# Shaping a minibinder for a Photobacterium PAS domain-containing protein

Target sequence: MKKNEVYNFIDNYSEVAILMDDDGIVIHHNNNVFDYQFFEKPILGKNISKIFLEKSKLLGPLTYAQALNCQEKDRLCWLQQDTILNTEYYEDILYTTIRIIVALDREYLILLINKAQSFK

Starting binder: GERERRRRQLERELRIYRGNYPAVERAIREKNAFLDRVGRDGEDADAAEVARNHRNVHLIAFGILLRDAIAEIERELAELD

The predicted pose of the binder on its target:
């Protein structure tokens, strides 16, 4: 798989798509990442998992537990080198997340975050 | 030697992509089932908007990239034999 194919997928993904290295540093993302107010610009070159964890400490124990769960899923994705599907809550909104390892010049993690809406 | 190192690298990459493909395929099926349910219940305008915004086309395109990467690695491994 080529780097430009992965970047093009991320750029065109209709929801949140983020590419991270094995240190959790964001190396590429689409603009949808700012639509849900998870993060403030910029995030390129930052560890968004650490930023979310620190922010979550101020938002309450449920949000903090969700941030720890996100870090655990990142860890499992890297350890197993396999796709991880998860359901996560943030501010009473349900999200589905997909974590995918891709092999380019080295291994990266693609994080996809999809907003789910309850219909009854 | 060098051939054996290339074989080991290709086998590692193949394992990663073969592991990823079924999970992406499952994610496509789960989104399709969700979109079909929303479409059948399409009397709800908010549900219809959610369905239109949750397009499966990008996941399908990524699945095709995975499938094609697997096939290319398999072809390269066959050439090393």
């Amino acid at each position: 798989m080529k780097k430009n194919e992965v970047y093009n997928f991320i750029d065109n993904y209709s929801e949140v798509a983020i590419l991270m290295d094995d240190d959790g540093i964001v190396i590429h993302h689409n603009n949808n990442v700012f639509d849900y107010q998870f993060f403030e610009k910029p995030i390129l070159g930052k560890n968004i998992s650490k930023i979310f964890l620190e922010k979550s400490k101020l938002l309450g124990p449920l949000t903090y537990a969700q941030a720890l769960n996100c870090q655990e899923k990142d860890r499992l994705c890297w350890l197993q080198q396999d796709t991880i599907l998860n359901t996560e809550y943030y501010e009473d909104i349900l999200y589905t997340t997909i974590r995918i390892i891709v092999a380019l010049d080295r291994e990266y993690l693609i994080l996809l975050i999809n907003k789910a809406q309850s219909f009854k | 030697g060098e051939r054996e190192r290339r074989r080991r690298q290709l086998e590692r990459e193949l394992r990663i992509y073969r592991g990823n493909y079924p999970a992406v395929e499952r994610a496509i099926r789960e989104k399709n089932a969700f979109l079909d349910r929303v479409g059948r219940d399409g009397e709800d305008a908010d549900a219809a908007e959610v369905a239109r915004n949750h397009r499966n086309v990008h996941l399908i395109a990524f699945g095709i990239l995975l499938r094609d990467a697997i096939a290319e690695i398999e072809r390269e491994l066959a050439e090393l034999d």

The target is a PAS domain-containing protein from Photobacterium, or possibly one domain of it. Its site combines hydrophobic strand residues (Leu85, Ile98, Ile100, Ile101, Val102), a helix bearing Glu5, Phe9 and Asn12, and loops carrying Tyr13, Ser14, Gln81, Thr83 and Gln117. The binder has 81 residues and two helices.

All structures and outcomes here are computed, and no experiment backs any statement about binding. Each mutant is compared with its parent, the best design so far.

## The binder's two helices

Q: What happens when lysine 31 goes to leucine in the first helix, together with histidine 58 to alanine, phenylalanine 62 to glutamate and leucine 65 to glycine in the second?

A: Predicted affinity is lower, so the parent stays. Neither design can be placed reliably on the target, leaving no contacts to compare. Removing hydrophobic side chains and putting glycine in a helix are plausible costs, but no single change can be blamed.

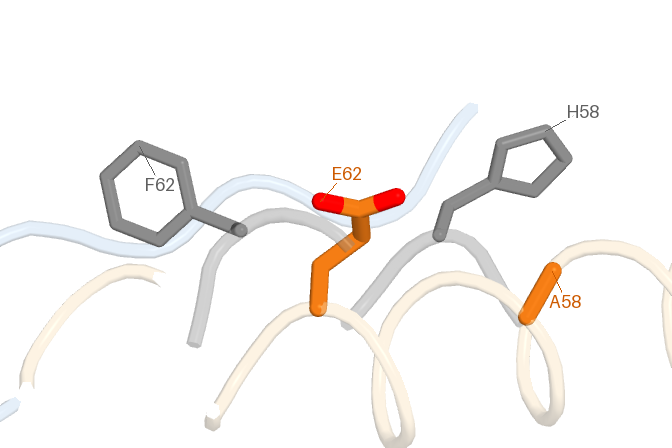
Phenylalanine 62 to glutamate and histidine 58 to alanine, with the parent overlaid on the mutant's pose, old side chains gray, new ones orange and no target residue (otherwise blue) near enough to draw. In every panel, a dashed line is a polar contact in that particular model; the text follows the consensus of the predictions, so the two can differ.

Q: What about histidine 58 to tyrosine alone?

A: This also lowers predicted affinity. Tyrosine brings a larger ring to the second helix, but with both poses uncertain, crowding is only a guess.

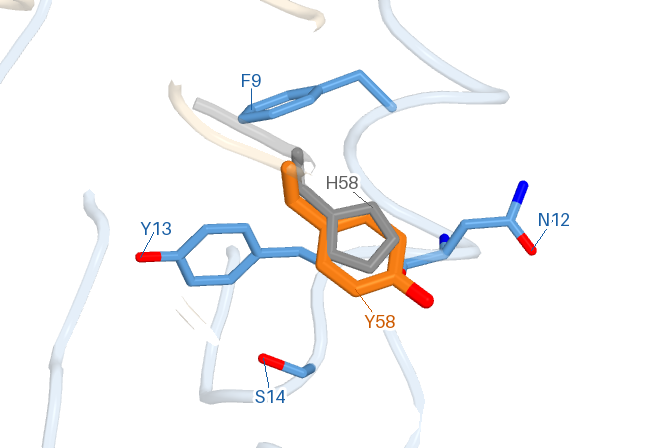
Histidine 58 to tyrosine, beside target Phe9, Asn12, Tyr13 and Ser14.

Q: Does valine 50 to serine, early in the second helix, matter?

A: Predicted affinity is about the same. Trading a branched hydrophobic group for a small hydroxyl leaves the binder without a dependable pose.

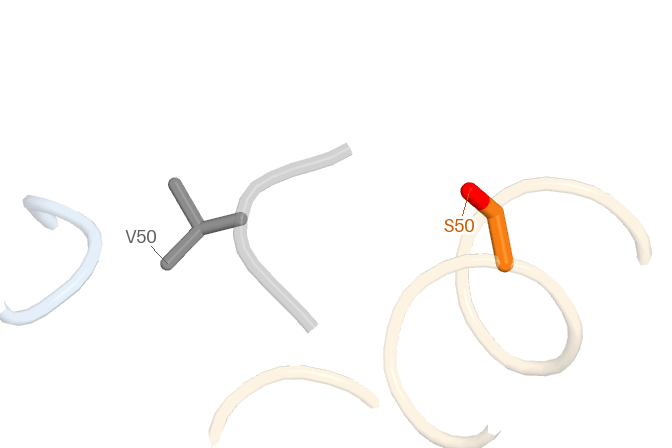
Valine 50 to serine, with the parent overlaid on the mutant's pose and no target residue in range.

Q: And asparagine 53 to aspartate, one turn along?

A: Again, predicted affinity hardly moves. The side chain keeps its shape and gains a negative charge, and the docking remains unresolved.

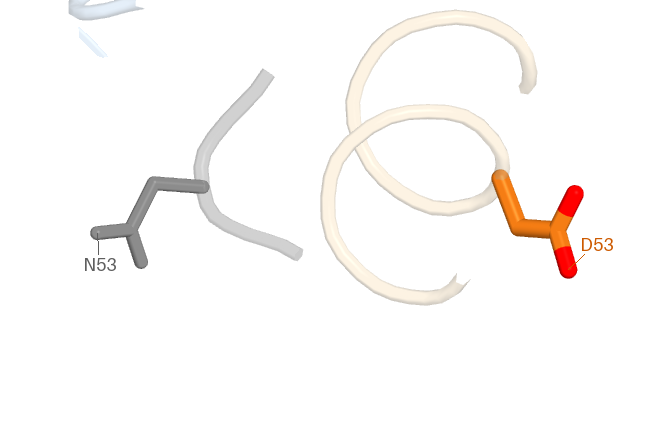
Asparagine 53 to aspartate, with the parent overlaid on the mutant's pose and no target residue close enough to show.

## The first helix and the target's strands

Q: What does alanine 27 to leucine do?

A: It leaves predicted affinity essentially unchanged. Extra hydrophobic bulk at this point on the first helix does not settle the binder on the target.

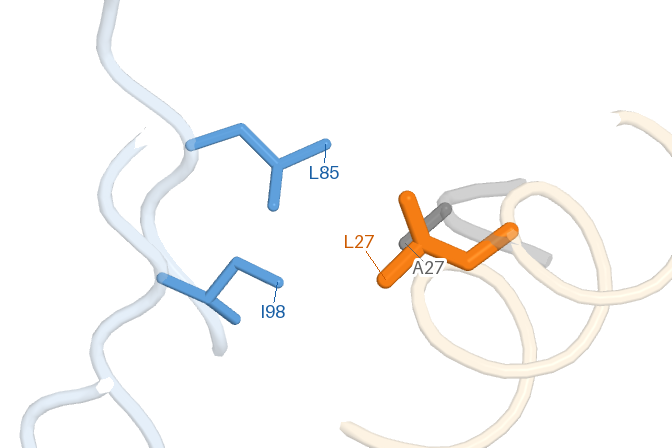
Alanine 27 to leucine, near target Leu85 and Ile98.

Q: How does alanine 23 to methionine fare, a turn earlier?

A: The mutant is level with its parent in predicted affinity. Methionine is long and can adapt to uneven surfaces, yet no trustworthy pose emerges.

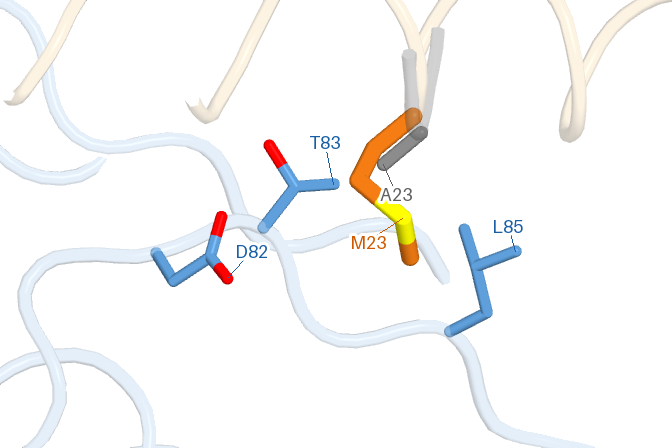
Alanine 23 to methionine, near target Asp82, Thr83 and Leu85.

Q: Suppose the change is alanine 23 to threonine?

A: Predicted affinity is similar once more. A short, polar side chain resolves the placement no better than methionine does, and the starting design remains the parent.

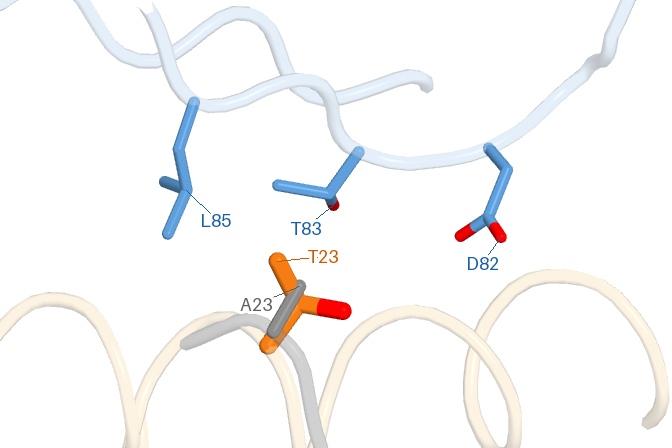
Alanine 23 to threonine, near target Asp82, Thr83 and Leu85.

Q: What follows from asparagine 20 to leucine, in the same helix?

A: Lower predicted affinity. Leucine keeps roughly the same bulk but cannot make the amide's hydrogen bonds. Without a reliable pose for either design, the cause stays open.

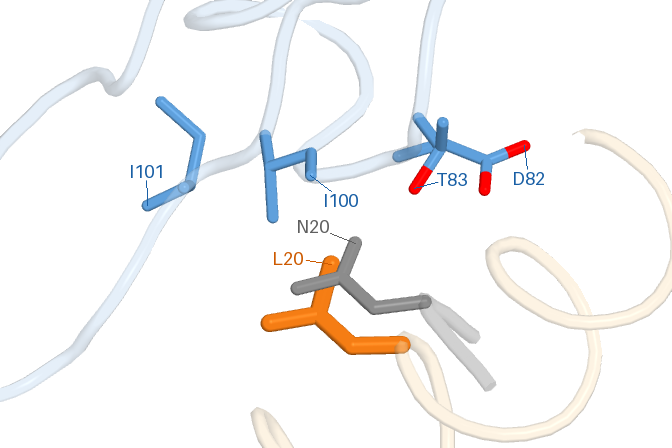
Asparagine 20 to leucine, with target Asp82, Thr83, Ile100 and Ile101.

Q: What about isoleucine 16 to leucine, another turn back?

A: Predicted affinity is higher, and this mutant becomes the parent. The binder now has a well-defined pose, with its Leu16 against target Gln81, Ile101 and Val102. The two side chains are isomers, so shape probably matters: leucine branches farther from the backbone, which suits a helix and may fit this largely hydrophobic patch better.

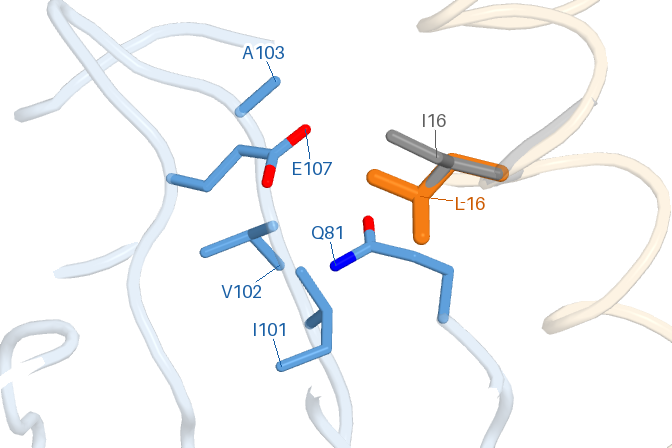
Isoleucine 16 to leucine, among target Gln81, Ile101, Val102, Ala103 and Glu107.

Q: And leucine 16 to glutamate?

A: Predicted affinity is far lower, so Leu16 stays. Its packing against target Gln81, Ile101 and Val102 gives way to an uncertain pose. A carboxylate is costly to bury against hydrophobic residues, and nearby target Glu107 may repel it.

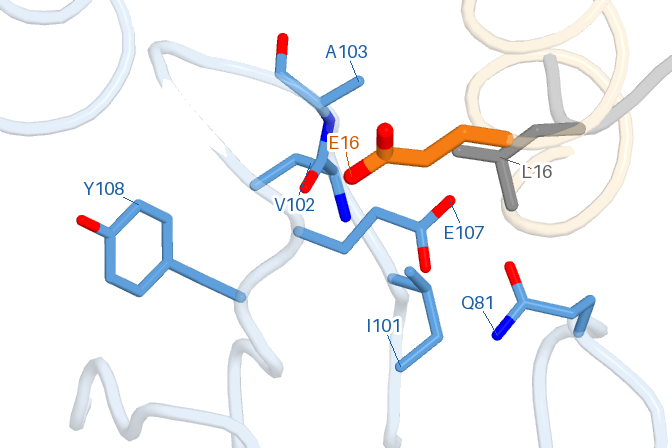
Leucine 16 to glutamate, overlaid on the parent's pose, with target Gln81, Ile101, Val102 and Glu107.

## The target's loops and neighbouring surfaces

Q: What comes of histidine 58 to asparagine, in the second helix?

A: Predicted affinity holds about steady, and the parent is retained. Histidine lies against target Asn12 and Tyr13 and hydrogen-bonds to the Asn12 backbone. Asparagine keeps the Tyr13 contact but bonds to the side chain and backbone of target Ser14. With contacts also gained and lost elsewhere, this looks like an even trade.

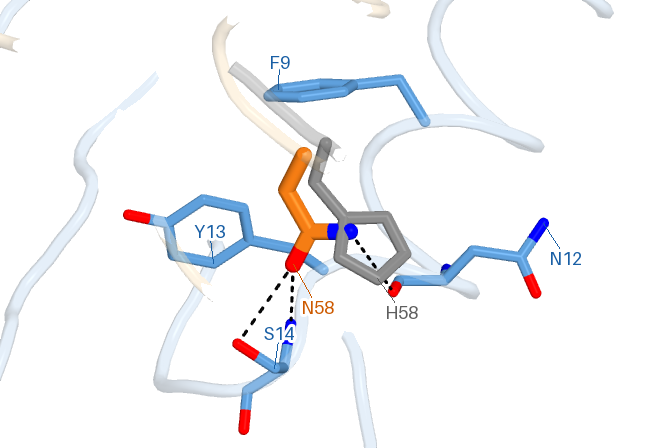
Histidine 58 to asparagine, beside target Phe9, Asn12, Tyr13 and Ser14.

Q: What if arginine 26 to glutamate, alanine 27 to leucine and arginine 37 to tyrosine in the first helix accompany histidine 54 to tyrosine in the second?

A: The combination has lower predicted affinity and is dropped. In the parent, Arg26 touches target Leu85, Ala27 meets target Ile98 and His54 rests on target Ser14, while Arg37 has no consistent partner. The mutant no longer docks reliably. Leu27 is neutral alone, but that result comes from a parent with no settled pose, so any of the four could be responsible.

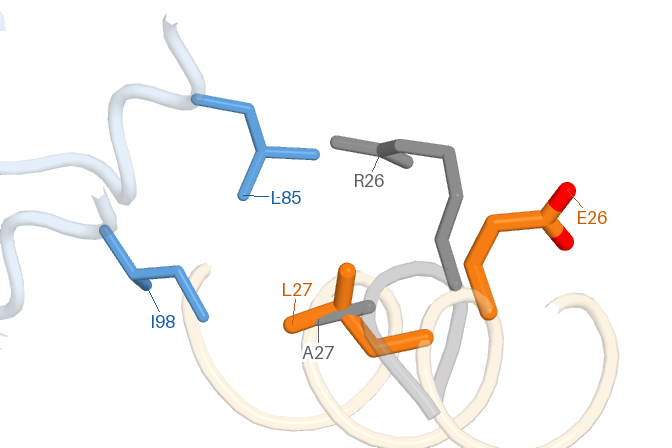
Alanine 27 to leucine and arginine 26 to glutamate, with target Leu85 and Ile98.

Q: Does valine 38 to tyrosine, late in the first helix, make a difference?

A: Not appreciably to predicted affinity, and valine stays. Valine makes no lasting contact, and tyrosine only grazes target Gln117. Elsewhere, binder Leu59 gains target Ile98 while binder Lys31 loses its hydrogen bond to target Tyr13, among other shifts that may cancel out.

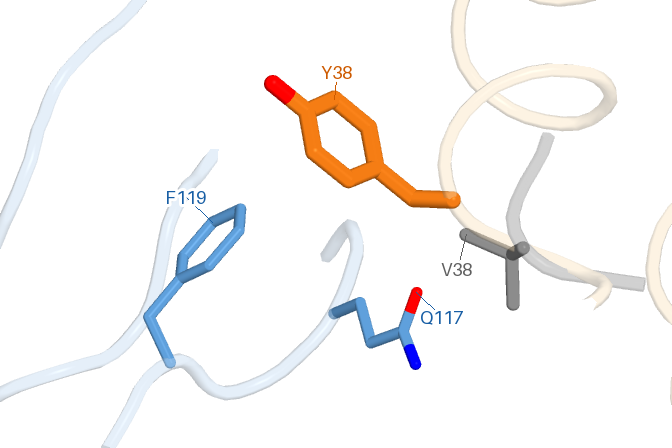
Valine 38 to tyrosine, with the parent overlaid on the mutant's pose, near target Gln117 and Phe119.

Q: How about phenylalanine 34 to methionine, one turn earlier?

A: Predicted affinity is comparable, and the change is not kept. The ring lies against target Ala116 and Gln117, whereas methionine meets target Thr96 and Ala116. Either hydrophobic side chain seems adequate here.

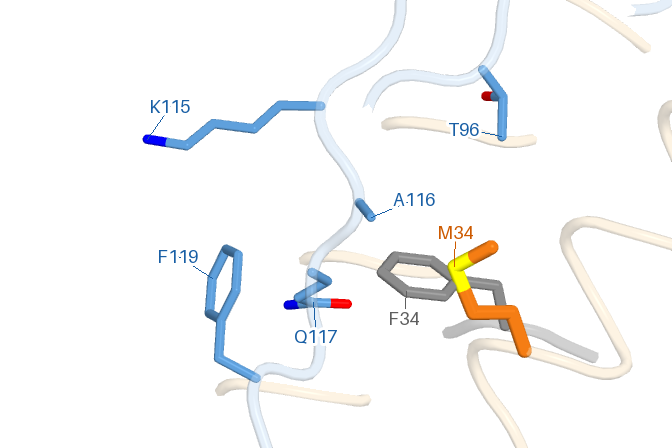
Phenylalanine 34 to methionine, with target Thr96, Lys115, Ala116, Gln117 and Phe119.

Q: What does asparagine 20 to alanine do in the first helix?

A: Predicted affinity is far higher, making this the new parent. Asparagine hydrogen-bonds to target Thr83 and the backbones of Thr83 and Ile101, and presses against target Ile100. Alanine merely brushes Thr83 and Ile100. Meanwhile, binder Arg12 gains a hydrogen bond to target Gln81, binder Leu16 loses target Val102, and binder Lys31 loses its bond to target Tyr13.

Hydrogen bonds do not always repay the cost of taking a polar group out of water. Since leucine lowers predicted affinity here, albeit in the starting design, removing polarity seems insufficient. Alanine's small size may be what lets the helix sit comfortably.

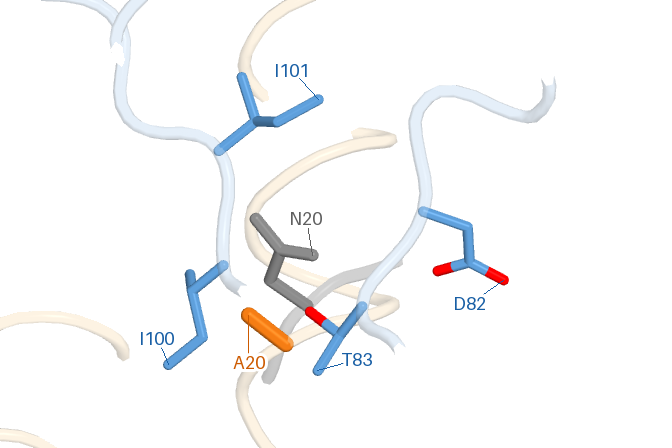
Asparagine 20 to alanine, with target Asp82, Thr83, Ile100 and Ile101.

## Around the target's N-terminal helix

Q: What results from combining lysine 31 to aspartate in the first helix, aspartate 44 to proline in the connecting loop, and arginine 52 to valine and histidine 58 to asparagine in the second helix?

A: Much higher predicted affinity, and all four changes carry forward. Binder Val52 rests on target Gln117, where arginine has no steady partner. Binder Asn58 keeps histidine's bond to the target Asn12 backbone and its contact with Tyr13, and adds bonds to the side chain and backbone of target Ser14. Binder Ala48 also reaches target Gln117, and binder Arg55 engages target Tyr13 and Ser14, although binder Phe34 loses target Ala116.

Positions 31 and 44 make no persistent contact before or after, but could act through charge or loop stiffness. Asn58 alone is neutral in an earlier parent, so the credit belongs to the set.

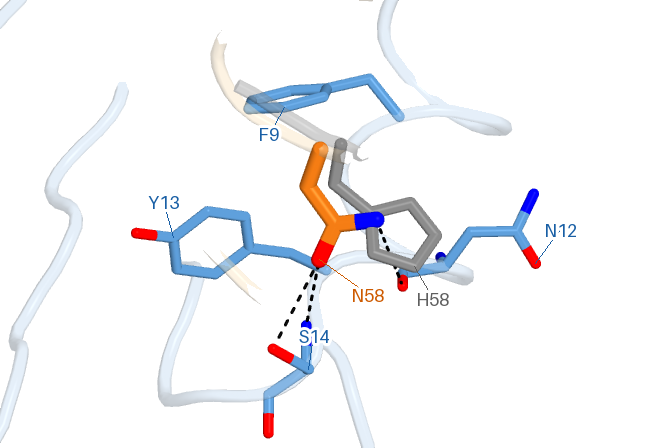
Histidine 58 to asparagine, with target Phe9, Asn12, Tyr13 and Ser14.

Q: What about leucine 65 to isoleucine, farther along the second helix?

A: Predicted affinity is much the same, so leucine stays. Both side chains touch target Glu5, and isoleucine also reaches target Met1. That added contact, at a possibly mobile chain end, brings no evident benefit.

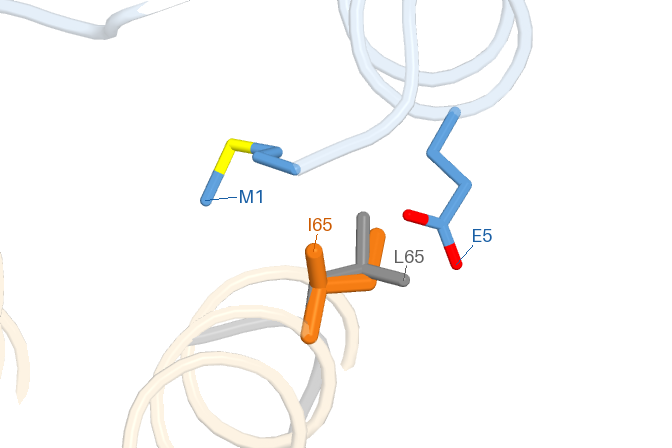
Leucine 65 to isoleucine, beside target Met1 and Glu5.

## The whole interface

The best design carries Leu16, Ala20, Asp31, Pro44, Val52 and Asn58. Its predicted affinity is far higher than the starting design's, and its interface is modelled with confidence.

Final binder: GERERRRRQLERELRLYRGAYPAVERAIREDNAFLDRVGRDGEPADAAEVAVNHRNVNLIAFGILLRDAIAEIERELAELD

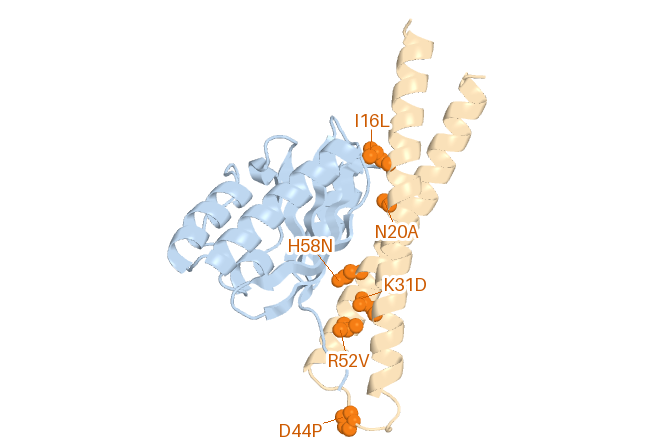
The final complex, with the target pale blue, the binder pale orange and side chains that differ from the start as orange spheres.

On the binder's first helix, the predictions favor leucine at 16, against target Gln81 and Ile101, and a small side chain such as alanine at 20, facing target Thr83 and Ile100. These are the two gains isolated by single changes. Nearby, and never varied, binder Arg12 forms a salt bridge with target Glu107, and binder Tyr17 lies against target Met1 and Val102.

On the second helix, the favored design has a compact hydrogen-bonding residue at 58 for target Asn12 and Ser14, and valine at 52 against target Gln117, supported as a set with Asp31 and Pro44. Hydrophobic side chains cover much of the rest: binder Phe62 meets target Met1, Phe9, Ile100 and Ile110, and binder Leu59 meets target Tyr13 and Ile98. Salt bridges join binder Arg55 to target Glu15 and binder loop residue Asp46 to target Lys120. The roles of those four residues are read from the model rather than from single changes.

The predictions argue against glutamate at 16, leucine or asparagine at 20, and tyrosine at 58. They also suggest caution about stripping the hydrophobic side chains at 62 and 65, or remodelling 26, 27 and 54, though that evidence comes only from combined changes. Overall, they favor side chains that fit the available space, even where that means giving up a hydrogen bond.